Interviewer: One aspartate stands out at this site, because it is the only acidic residue the binder meets on a surface that is otherwise greasy, polar or basic. It belongs to a Tsi6 domain-containing protein from Pseudomonas, and the binder is a nanobody. Here is the target: MKPTTPLGYVQKAIDITAQRNKACPAYPIYGMLLNQLDYVKAVFEGREQDKSKLHQLSIGAIASKDFEENDPELARALKDAYYVAIQSARGLKVQLPD
And here is the nanobody everything starts from: QVQLQESGGGLVQPGGSLRLSCAASGSISSILAMGWYRQDPGKGRELVALISRSGIIFYAGSVKGRFTISRDNAKNTVYLEMSSLKPEDTAVYYCNAYKATTDFDYDKFWGQGTQVTVSS

Here is the predicted structure of the unmutated complex.
């Protein structure tokens, strides 16, 4: 189901990444992705006021570098979450992917 | 920059055993995990086993119970003890490492690969 809010895209990426992390907890990259996504979620929920780390997110680059071929579902979810997060970082009215 | 040196591959009969080693050198202080992938010709690399910095271990289902990964922190070396080897284990085995570069990013490093051949 396609999310209808920016937070929905962030939550979808969290859910998929958490599912992958549960299946392979020794793979350290899932935990790193979850840390970044949890930060974005806190920003969108108003629980985190320091938006400066939104400019340091690597979730989109990680998606392209490490998941595009072997986990395209995760790669797409990470890129979509990055797309909404970087617009918020730039002070823009957030448009949804697609 | 991380350098990974594999050793221990070779030719064995079905049911045989091998021990792969991978020594890490260079800028190794921020390695998060090390492990082994394998690759058949014409296919992508398949995760075989992984050990995290904290000691959490993963095995692929196809090798669980037959392979054991371990780490010697003093030597910065990981080992893969392979037993009950089958022809389908034939592959090039690659050591890999995940190294943190920032709070939010990492690099992935690969060894040159070592051939394991299990003749039927």
């Amino acid at each position: 189901m396609k999310p209808t809010t920016p937070l929905g895209y962030v939550q979808k990426a969290i859910d998929i990444t958490a599912q992958r992390n549960k299946a392979c907890p020794a793979y350290p990259i899932y935990g790193m992705l979850l840390n970044q996504l949890d930060y974005v979620k806190a920003v969108f929920e108003g629980r985190e006021q320091d938006k400066s780390k939104l400019h340091q997110l690597s979730i989109g680059a990680i998606a392209s570098k490490d998941f595009e071929e072997n986990d395209p579902e995760l790669a797409r979810a990470l890129k979509d979450a990055y797309y909404v997060a970087i617009q918020s970082a730039r002070g823009l009215k957030v448009q949804l992917p697609d | 920059q991380v350098q990974l040196q594999e050793s221990g591959g070779g030719l064995v009969q079905p049911g045989g055993s091998l021990r792969l080693s991978c020594a890490a050198s260079g800028s190794i202080s921020s390695i998060l995990a090390m492990g082994w992938y394998r690759q058949d010709p014409g296919k992508g690399r398949e995760l075989v086993a992984l050990i995290s910095r904290s000691g959490i271990i993963f095995y692929a289902g196809s090798v669980k119970g037959r392979f054991t990964i371990s780490r010697d922190n003093a030597k910065n070396t990981v080992y893969l003890e392979m037993s009950s080897l089958k022809p389908e284990d034939t592959a090039v085995y690659y050591c890999n490492a995940y190294k943190a570069t920032t709070d939010f990013d990492y690099d992935k490093f690969w060894g040159q690969g070592t051939q394991v051949t299990v003749s039927s």

Designer: Residues are counted straight along each chain, not by an antibody scheme. The aspartate is the target's Asp66. In the starting design, binder Tyr106 hydrogen-bonds to it and binder Lys108 forms a salt bridge with it, both from CDR3. The rest of CDR3 covers target helices and the loop around Leu57, while CDR1 and CDR2 sit over the target's Cys24 to Pro28 stretch. Bear in mind that every structure and every binding outcome we discuss is computed; none is measured.

Interviewer: Start with Y98I. Tyr98, in CDR3, packs against the target's Tyr27, Pro28 and Ile29. Where does this mutant stand relative to the starting design in binding the target?

Designer: Far ahead, by prediction, so Y98I is carried forward. Ile98 keeps all three contacts. Elsewhere, binder Ser52 now reaches target Ala26, Tyr106 reaches Lys65, and Lys108 hydrogen-bonds to Tyr27, although Phe104 loses Lys53 and Leu57. A compact, greasy side chain probably suits this largely greasy patch better than a bulky phenol.

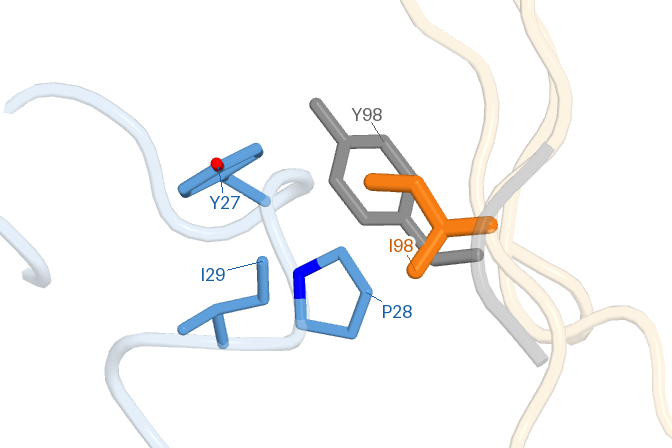
Y98I beside target residues Tyr27, Pro28 and Ile29, with the old side chain in gray, the new one in orange and the target in blue. Here and below, any dashes link polar atoms that lie close in one sampled model; some don't hold up in repeat predictions, and the text doesn't count them.

Interviewer: Next, F58I in CDR2, where Phe58 packs on the target's Cys24. True or false: this replacement would cost the binder some of its binding.

Designer: True; some binding is predicted to be lost, and the best design so far stays as it is. Oddly, Ile58 touches both Cys24 and Ala26. Away from the replacement, the binder's Asp105 loses a salt bridge with target Lys65, and Tyr106 loses a backbone hydrogen bond to the same lysine. The contacts don't settle which change matters.

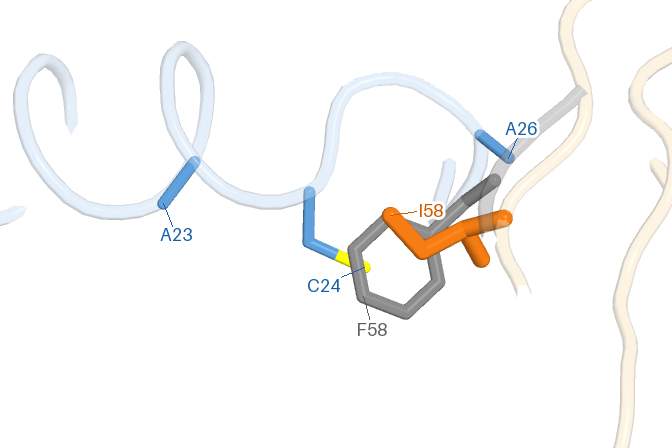
F58I near target residues Ala23, Cys24 and Ala26.

Interviewer: Now four replacements together: S52I, I57M, F104M and Y106D. Ser52 packs on target Ala26, and Ile57 only grazes it. Phe104 covers Gln36 and Gln56, with a backbone hydrogen bond to Ser58. Tyr106 spans Ile29, Met32, Ile62, Lys65 and Asp66, with hydrogen bonds to the last two. Better binder, worse binder, or equivalent?

Designer: A much worse binder, according to the predictions, so none of the four is kept. The model finds no reliable placement for this mutant, so there are no new contacts to interpret. Putting an acid at 106, facing Asp66, is a plausible culprit, but the group doesn't isolate it.

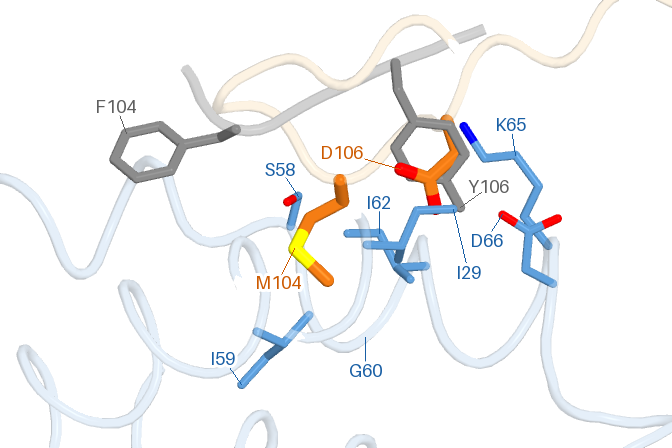
Y106D and F104M laid onto the earlier design's pose, near target residues Ile29, Ser58, Ile62, Lys65 and Asp66.

Interviewer: A33N is a single replacement in CDR1. Ala33 packs on the target's Pro28. Does the change compromise binding?

Designer: No, predicted binding is intact, about level with the best design so far, which remains the reference. Asn33 still packs on Pro28 and adds a hydrogen bond to the backbone of target Ala26. Meanwhile, Ser52 loses Ala26 and Tyr106 loses its backbone bond to Lys65, so gains and losses may simply cancel.

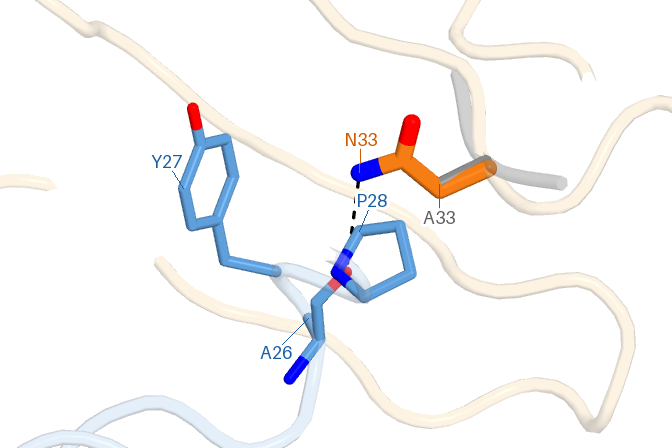
A33N beside target residues Ala26, Tyr27 and Pro28.

Interviewer: Another four at once: A33R, F58V, F104Y and K108R. Ala33 sits on target Pro28, Phe58 on Cys24, and Phe104 on Gln36 and Gln56 with its backbone bond to Ser58. Lys108 packs on and hydrogen-bonds to Tyr27, and pairs with Asp66. What happens to complex formation?

Designer: It is predicted to be strongly disfavoured, and the best design so far is unchanged. No dependable bound arrangement emerges. A large charged arginine in place of small Ala33 could be hard to accommodate, but any of the four might be responsible.

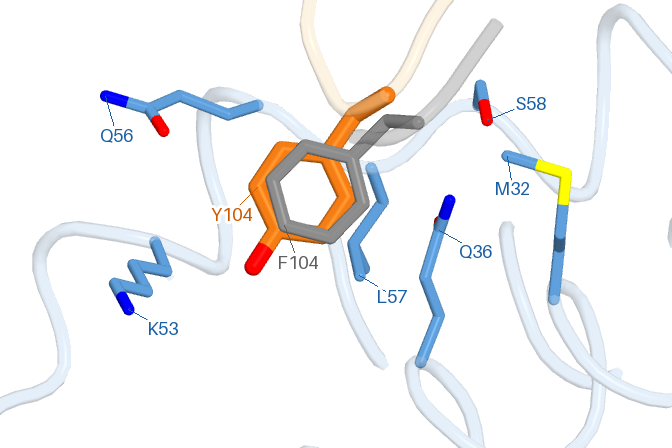
F104Y near target residues Met32, Gln36, Lys53, Gln56, Leu57 and Ser58.

Interviewer: Position 104 again, this time alone, as F104W. Phe104 has the contacts just described, with Gln36, Gln56 and Ser58 on the target. Where does this mutant stand?

Designer: Ahead of the reference, by a plain predicted margin, so F104W joins Y98I in the best design so far. Trp104 packs on Gln36, Tyr39, Lys53, Gln56 and Leu57, and its backbone hydrogen-bonds to Gln36 and Ser58. Both of the CDR3 bonds to Lys65 disappear, from Asp105 and from the Tyr106 backbone. The larger aromatic surface probably outweighs them.

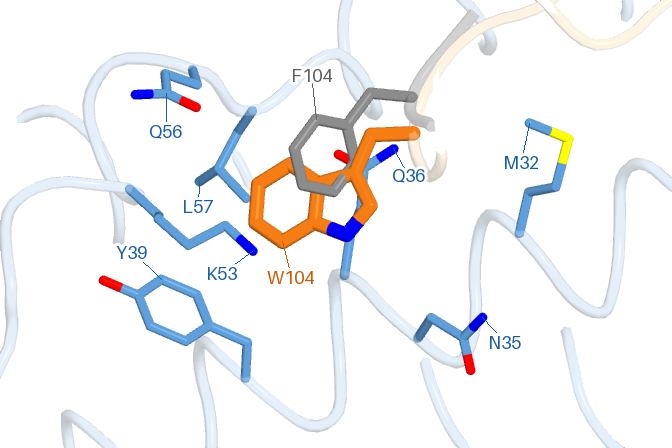
F104W among target residues Gln36, Tyr39, Lys53, Gln56 and Leu57.

Interviewer: Then I31L, R53S, I98D and D105W. Ile31 and Arg53 have no steady contact with the target. Ile98 packs on Tyr27, Pro28 and Ile29, while Asp105 just brushes Met32 and Lys65. True or false: this mutant would lose some binding.

Designer: True, and the predicted loss is large, so all four are dropped. Asp98 hardly meets Tyr27 and Ile29. Trp105 does find target Ser58 and Ala61, but Tyr106 loses Lys65 and Lys108 loses its salt bridge with Asp66. A charged side chain on the greasy patch at 98 is a likely contributor, though not an isolated one.

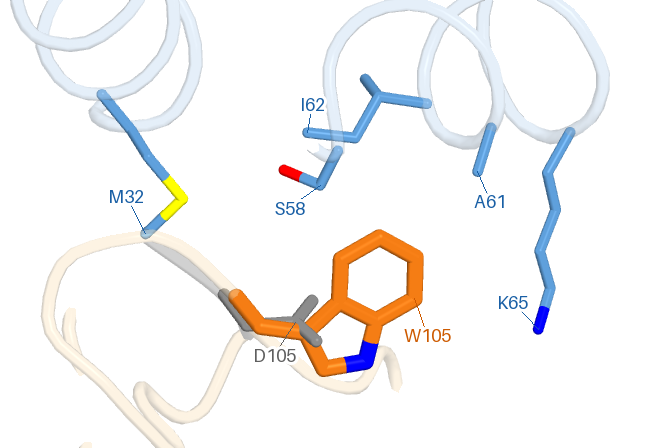
D105W near target residues Met32, Ser58, Ala61, Ile62 and Lys65.

Interviewer: Evaluate L32I. Leu32, in CDR1, packs on the target's Pro28. Better, worse, or equivalent?

Designer: Equivalent, as far as the predictions can tell, and the reference stands. Ile32 still packs on Pro28, and Lys108 picks up packing on Tyr27. The two side chains are similar in size and greasiness, which probably explains the tie.

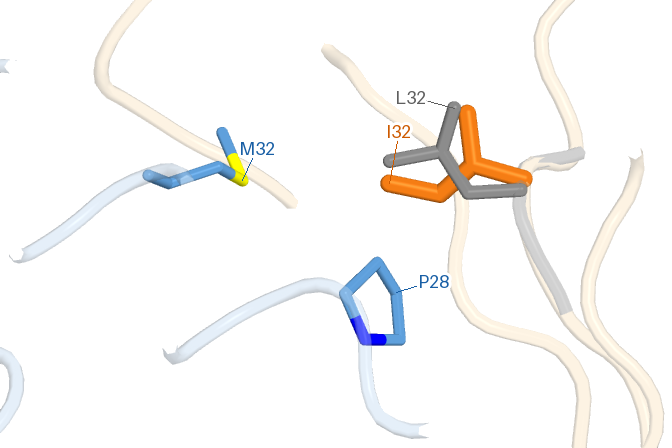
L32I beside target residues Pro28 and Met32.

Interviewer: Next come L32Y, L50R, S52E and D103T. Leu32 sits on target Pro28, Leu50 on Ala26 and Tyr27, and Ser52 on Ala26, while Asp103 lightly touches Met32. Is binding compromised?

Designer: Yes, severely, in the computed ranking, and the best design so far carries on without them. The model gives no trustworthy pose. Two of the replacements put charge where small or greasy side chains met Ala26, which may be unfavourable, but the blame can't be divided.

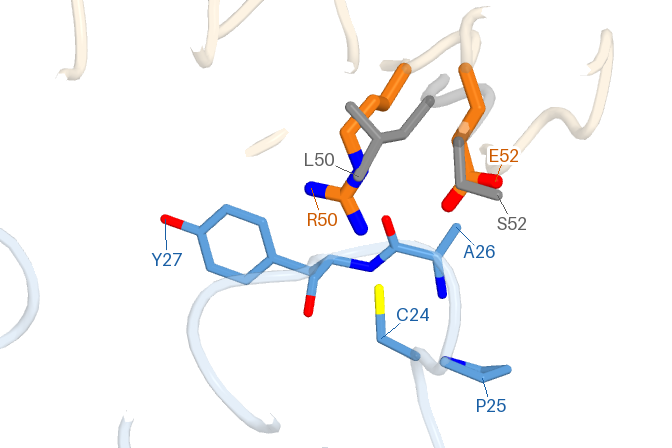
L50R and S52E near target residues Cys24, Pro25, Ala26 and Tyr27.

Interviewer: Y106D now comes by itself. Tyr106 packs on the target's Ile29, Met32, Ile62, Lys65 and Asp66, and hydrogen-bonds to Asp66. What is the outcome for complex formation?

Designer: Complex formation is predicted to be strongly disfavoured, so Tyr106 stays. Again the bound arrangement can't be placed with confidence. This time the replacement is isolated: a short acid gives up the aromatic ring and probably repels Asp66. It could also account for much of the damage in the earlier group that contained it.

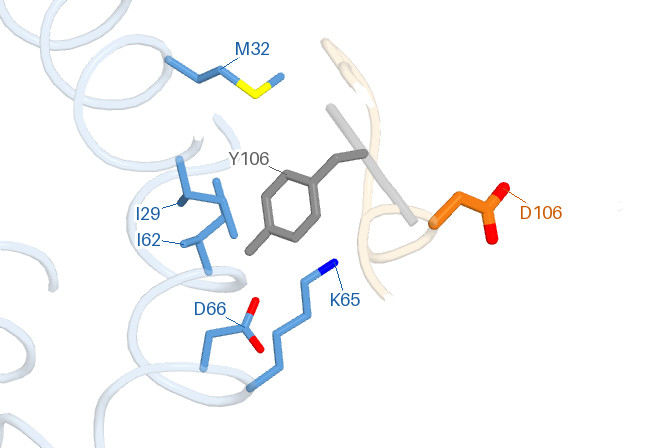
Y106D laid onto the earlier design's pose, near target residues Ile29, Met32, Ile62, Lys65 and Asp66.

Interviewer: Four more: S52N, G55D, F58S and D105N. Ser52 packs on target Ala26 and Phe58 on Cys24. Gly55 has no steady contact, and Asp105 merely skims Met32 and Lys65. Where does this mutant stand?

Designer: Ahead of the best design so far, by a plain predicted margin, so all four are carried forward. Asn52 keeps Ala26. Ser58 keeps Cys24 and adds a hydrogen bond to the backbone of Ala26. Asp55 touches nothing steadily, Asn105 lightly meets Met32 and Ser58, and Lys108 gains packing on Tyr27. The new polar bond may help, but the gain belongs to the group.

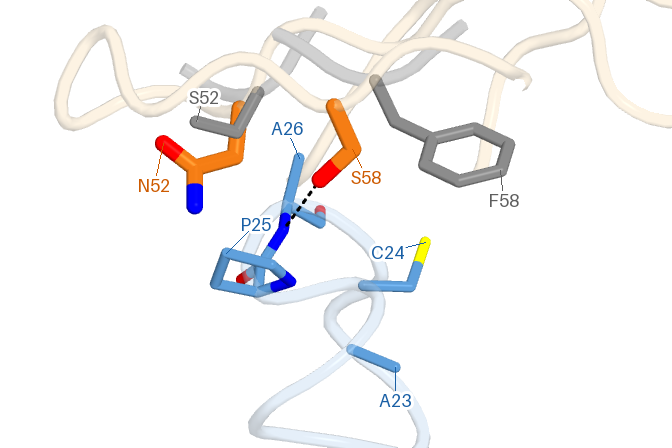
F58S and S52N near target residues Ala23, Cys24, Pro25 and Ala26.

Interviewer: With that as the reference, take L32F, I56R, D103Y and W104L. Leu32 packs on target Pro28, and Ile56 on Pro25 and Ala26. Asp103 barely meets Met32, and Trp104 has its broad set of contacts from Gln36 to Ser58. True or false: binding suffers.

Designer: True; a large loss is predicted, and none of these is kept. Phe32 adds Ile29 to Pro28, but Arg56 retains only Ala26, Tyr103 has no steady contact, and Ile98 loses Ile29. Leu104 keeps Gln36 and the backbone bond to Ser58, losing Tyr39, Lys53, Gln56 and Leu57. The smaller, non-aromatic side chain at 104 probably contributes, alongside whatever the others do.

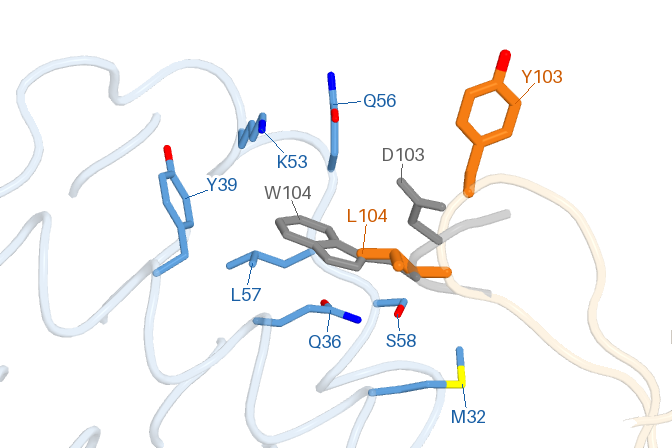
W104L and D103Y near target residues Met32, Gln36, Tyr39, Lys53, Gln56, Leu57 and Ser58.

Interviewer: Back to 106 with Y106W, aromatic for aromatic. Tyr106 still has its greasy contacts, Lys65, and the hydrogen bond to target Asp66. Better, worse, or equivalent?

Designer: Far worse, the predictions say, so tyrosine stays. Trp106 keeps Ile29, Met32 and Ile62 but loses Lys65 and Asp66 altogether. An aromatic ring alone seems not to be enough; the polar contact with Asp66 probably matters too.

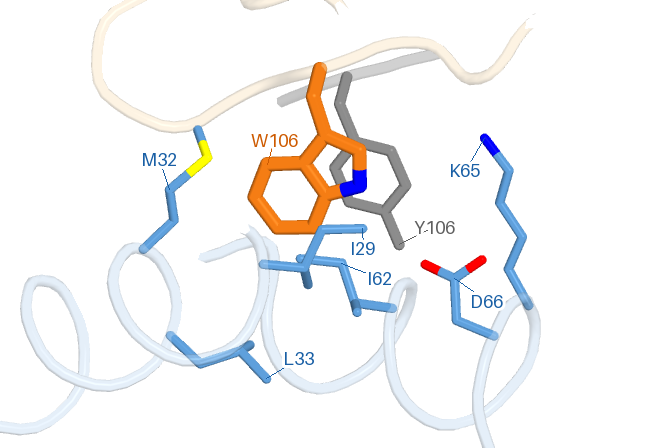
Y106W near target residues Ile29, Met32, Ile62, Lys65 and Asp66.

Interviewer: S58H is next. Ser58 packs on target Cys24 and hydrogen-bonds to the backbone of Ala26. Does the replacement compromise binding?

Designer: No, binding is predicted to hold at about the same level, and the best design so far keeps its serine. His58 stays on Cys24 but loses the bond to Ala26, and Lys108 loses its packing on Tyr27. That hydrogen bond therefore looks dispensable.

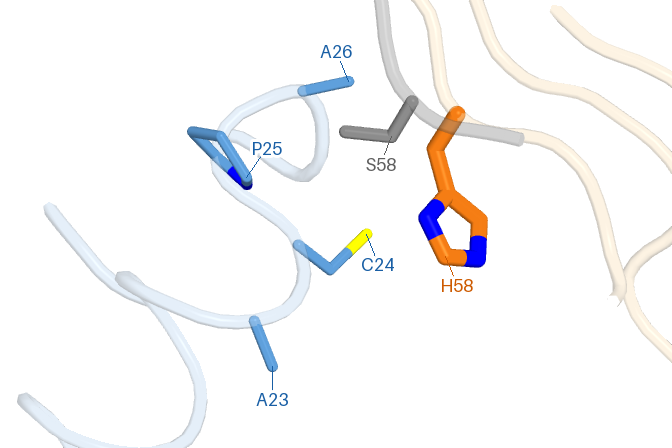
S58H near target residues Ala23, Cys24, Pro25 and Ala26.

Interviewer: And N105T, in CDR3, where Asn105 lightly touches the target's Met32 and Ser58. What does it do to complex formation?

Designer: It is predicted to leave it essentially unaffected, so the reference doesn't move. Thr105 grazes only Met32. With so little contact to begin with, a swap between two small polar side chains probably has little to disturb.

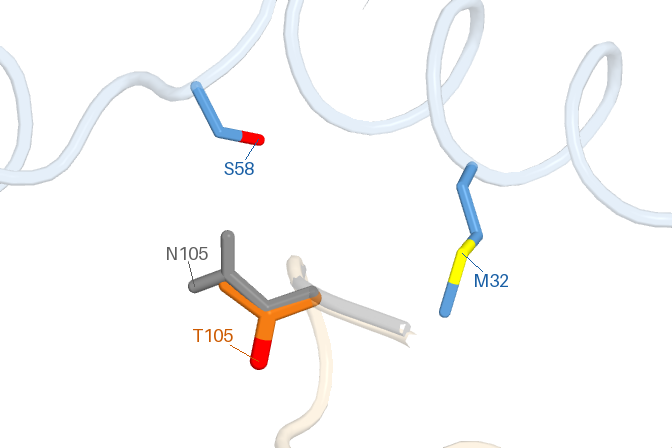
N105T near target residues Met32 and Ser58.

Interviewer: L50V trims a CDR2 side chain that packs on the target's Ala26 and Tyr27. Where does that mutant stand?

Designer: Level with the reference, on the predictions, and Leu50 is retained. Val50 holds Ala26 but gives up Tyr27, and Lys108 loses its packing there as well. The shorter side chain is still greasy, which may be what this spot mainly asks for.

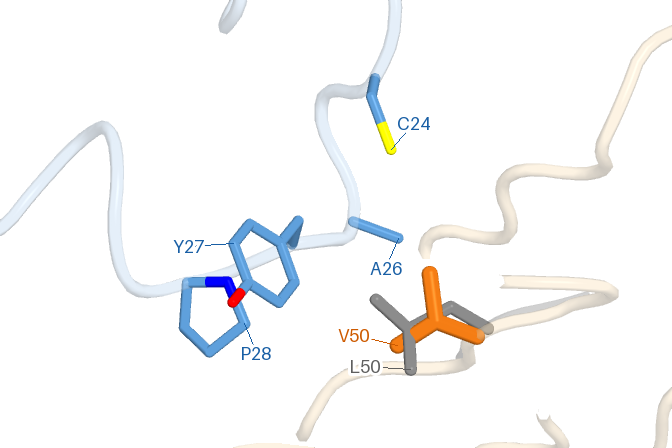
L50V near target residues Cys24, Ala26, Tyr27 and Pro28.

Interviewer: Now L32Y, N52W, I56L and I57L together. Leu32 packs on target Pro28, Asn52 on Ala26, and Ile56 on Pro25 and Ala26, with Ile57 just touching Ala26. True or false: this costs binding.

Designer: True, a great deal of it is predicted to go, and the best design so far is untouched. The model can't position the mutant convincingly. Tryptophan and tyrosine are much bulkier than the side chains they replace, so crowding is possible, but nothing here separates the four.

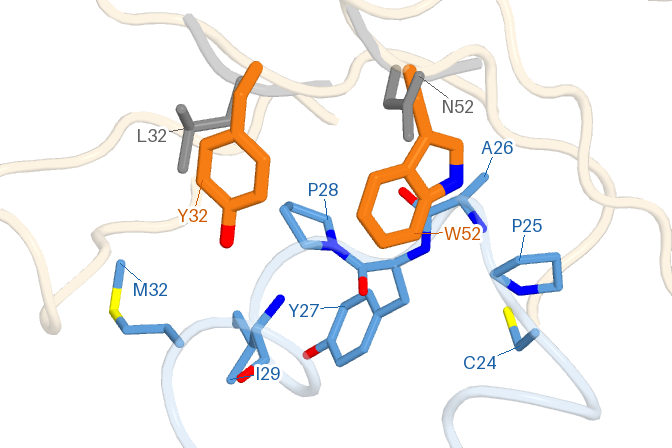
N52W and L32Y laid onto the earlier design's pose, near target residues Ala26, Tyr27, Pro28 and Ile29.

Interviewer: R53S removes a charge in CDR2, from a residue with no steady contact with the target. Better, worse, or equivalent?

Designer: Equivalent, by prediction, so Arg53 remains. Ser53 makes no steady contact either. The backbone bond from Trp104 to target Gln36 drops out, apparently at little cost. A side chain that doesn't meet the target probably has little direct influence.

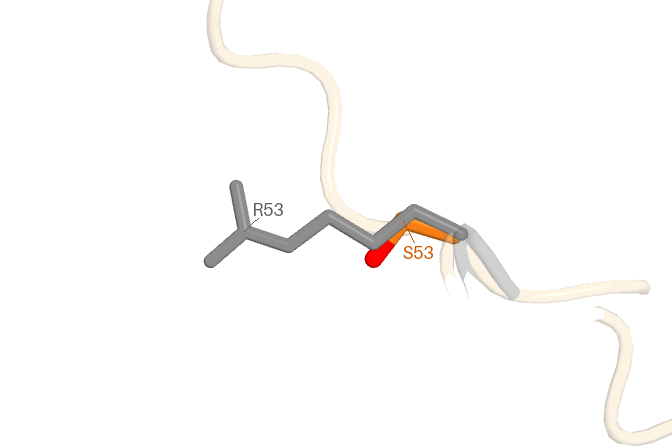
R53S, with no target residue close enough to be drawn.

Interviewer: Consider A33R, L50W, I56Y and Y106L. Ala33 sits on target Pro28, Leu50 on Ala26 and Tyr27, and Ile56 on Pro25 and Ala26. Tyr106 has its greasy contacts plus Lys65 and Asp66. Is binding compromised?

Designer: Yes, heavily, in the predictions, and all four are rejected. No credible pose comes out. Leucine at 106 can't hydrogen-bond to Asp66 through its side chain, which fits the other results there, but three bulky replacements accompany it.

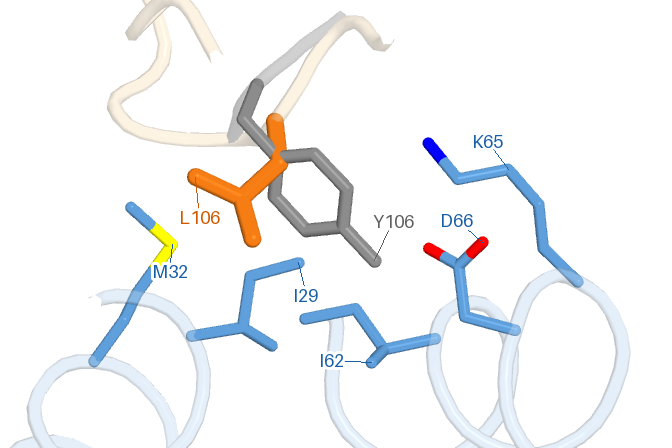
Y106L laid onto the earlier design's pose, near target residues Ile29, Met32, Ile62, Lys65 and Asp66.

Interviewer: So which design ends up on top?

Designer: The one carrying Y98I, F104W, S52N, G55D, F58S and D105N, predicted to bind far better than the start. Its sequence is: QVQLQESGGGLVQPGGSLRLSCAASGSISSILAMGWYRQDPGKGRELVALINRSDIISYAGSVKGRFTISRDNAKNTVYLEMSSLKPEDTAVYYCNAIKATTDWNYDKFWGQGTQVTVSS

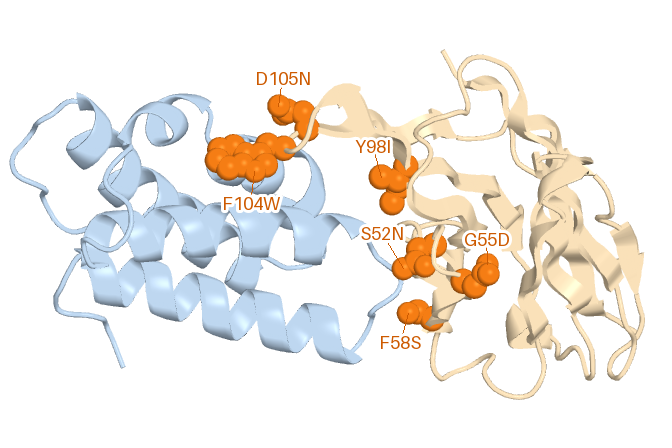
The whole final complex, with the target in pale blue, the binder in pale orange, and the side chains that differ from the start as orange spheres.

Interviewer: What does this target want from a binder?

Designer: The predictions favor a CDR3 that does most of the work. Position 106 wants tyrosine, which combines greasy packing on Ile29, Met32 and Ile62 with a hydrogen bond to Asp66; aspartate and tryptophan each fail there alone. Position 104 wants a large aromatic, with tryptophan ahead of phenylalanine, to cover the target from Gln36 to Leu57. Position 98 wants compact and greasy, isoleucine rather than tyrosine, against Tyr27, Pro28 and Ile29. Lys108 is worth keeping for Asp66 and Tyr27, though its only replacement, arginine, came in a failing group.

Interviewer: And the other two loops?

Designer: They favor modest side chains against the stretch from Cys24 to Pro28. Position 32 accepts leucine or isoleucine, 33 alanine or asparagine, and 50 leucine or valine. Serine or asparagine suits 52, and isoleucine serves at 56. Position 58 is less predictable: isoleucine loses ground to phenylalanine, yet serine arrives with a winning group and histidine matches it. Positions 53 and 105 tolerate small polar side chains.

Interviewer: What should a designer avoid?

Designer: Above all, an acid at 106. Be wary, too, of charge at 98, 50 or 52, and of bulk at 32, 33, 50 or 52. Those warnings are softer, because such replacements appear only in groups that fail together.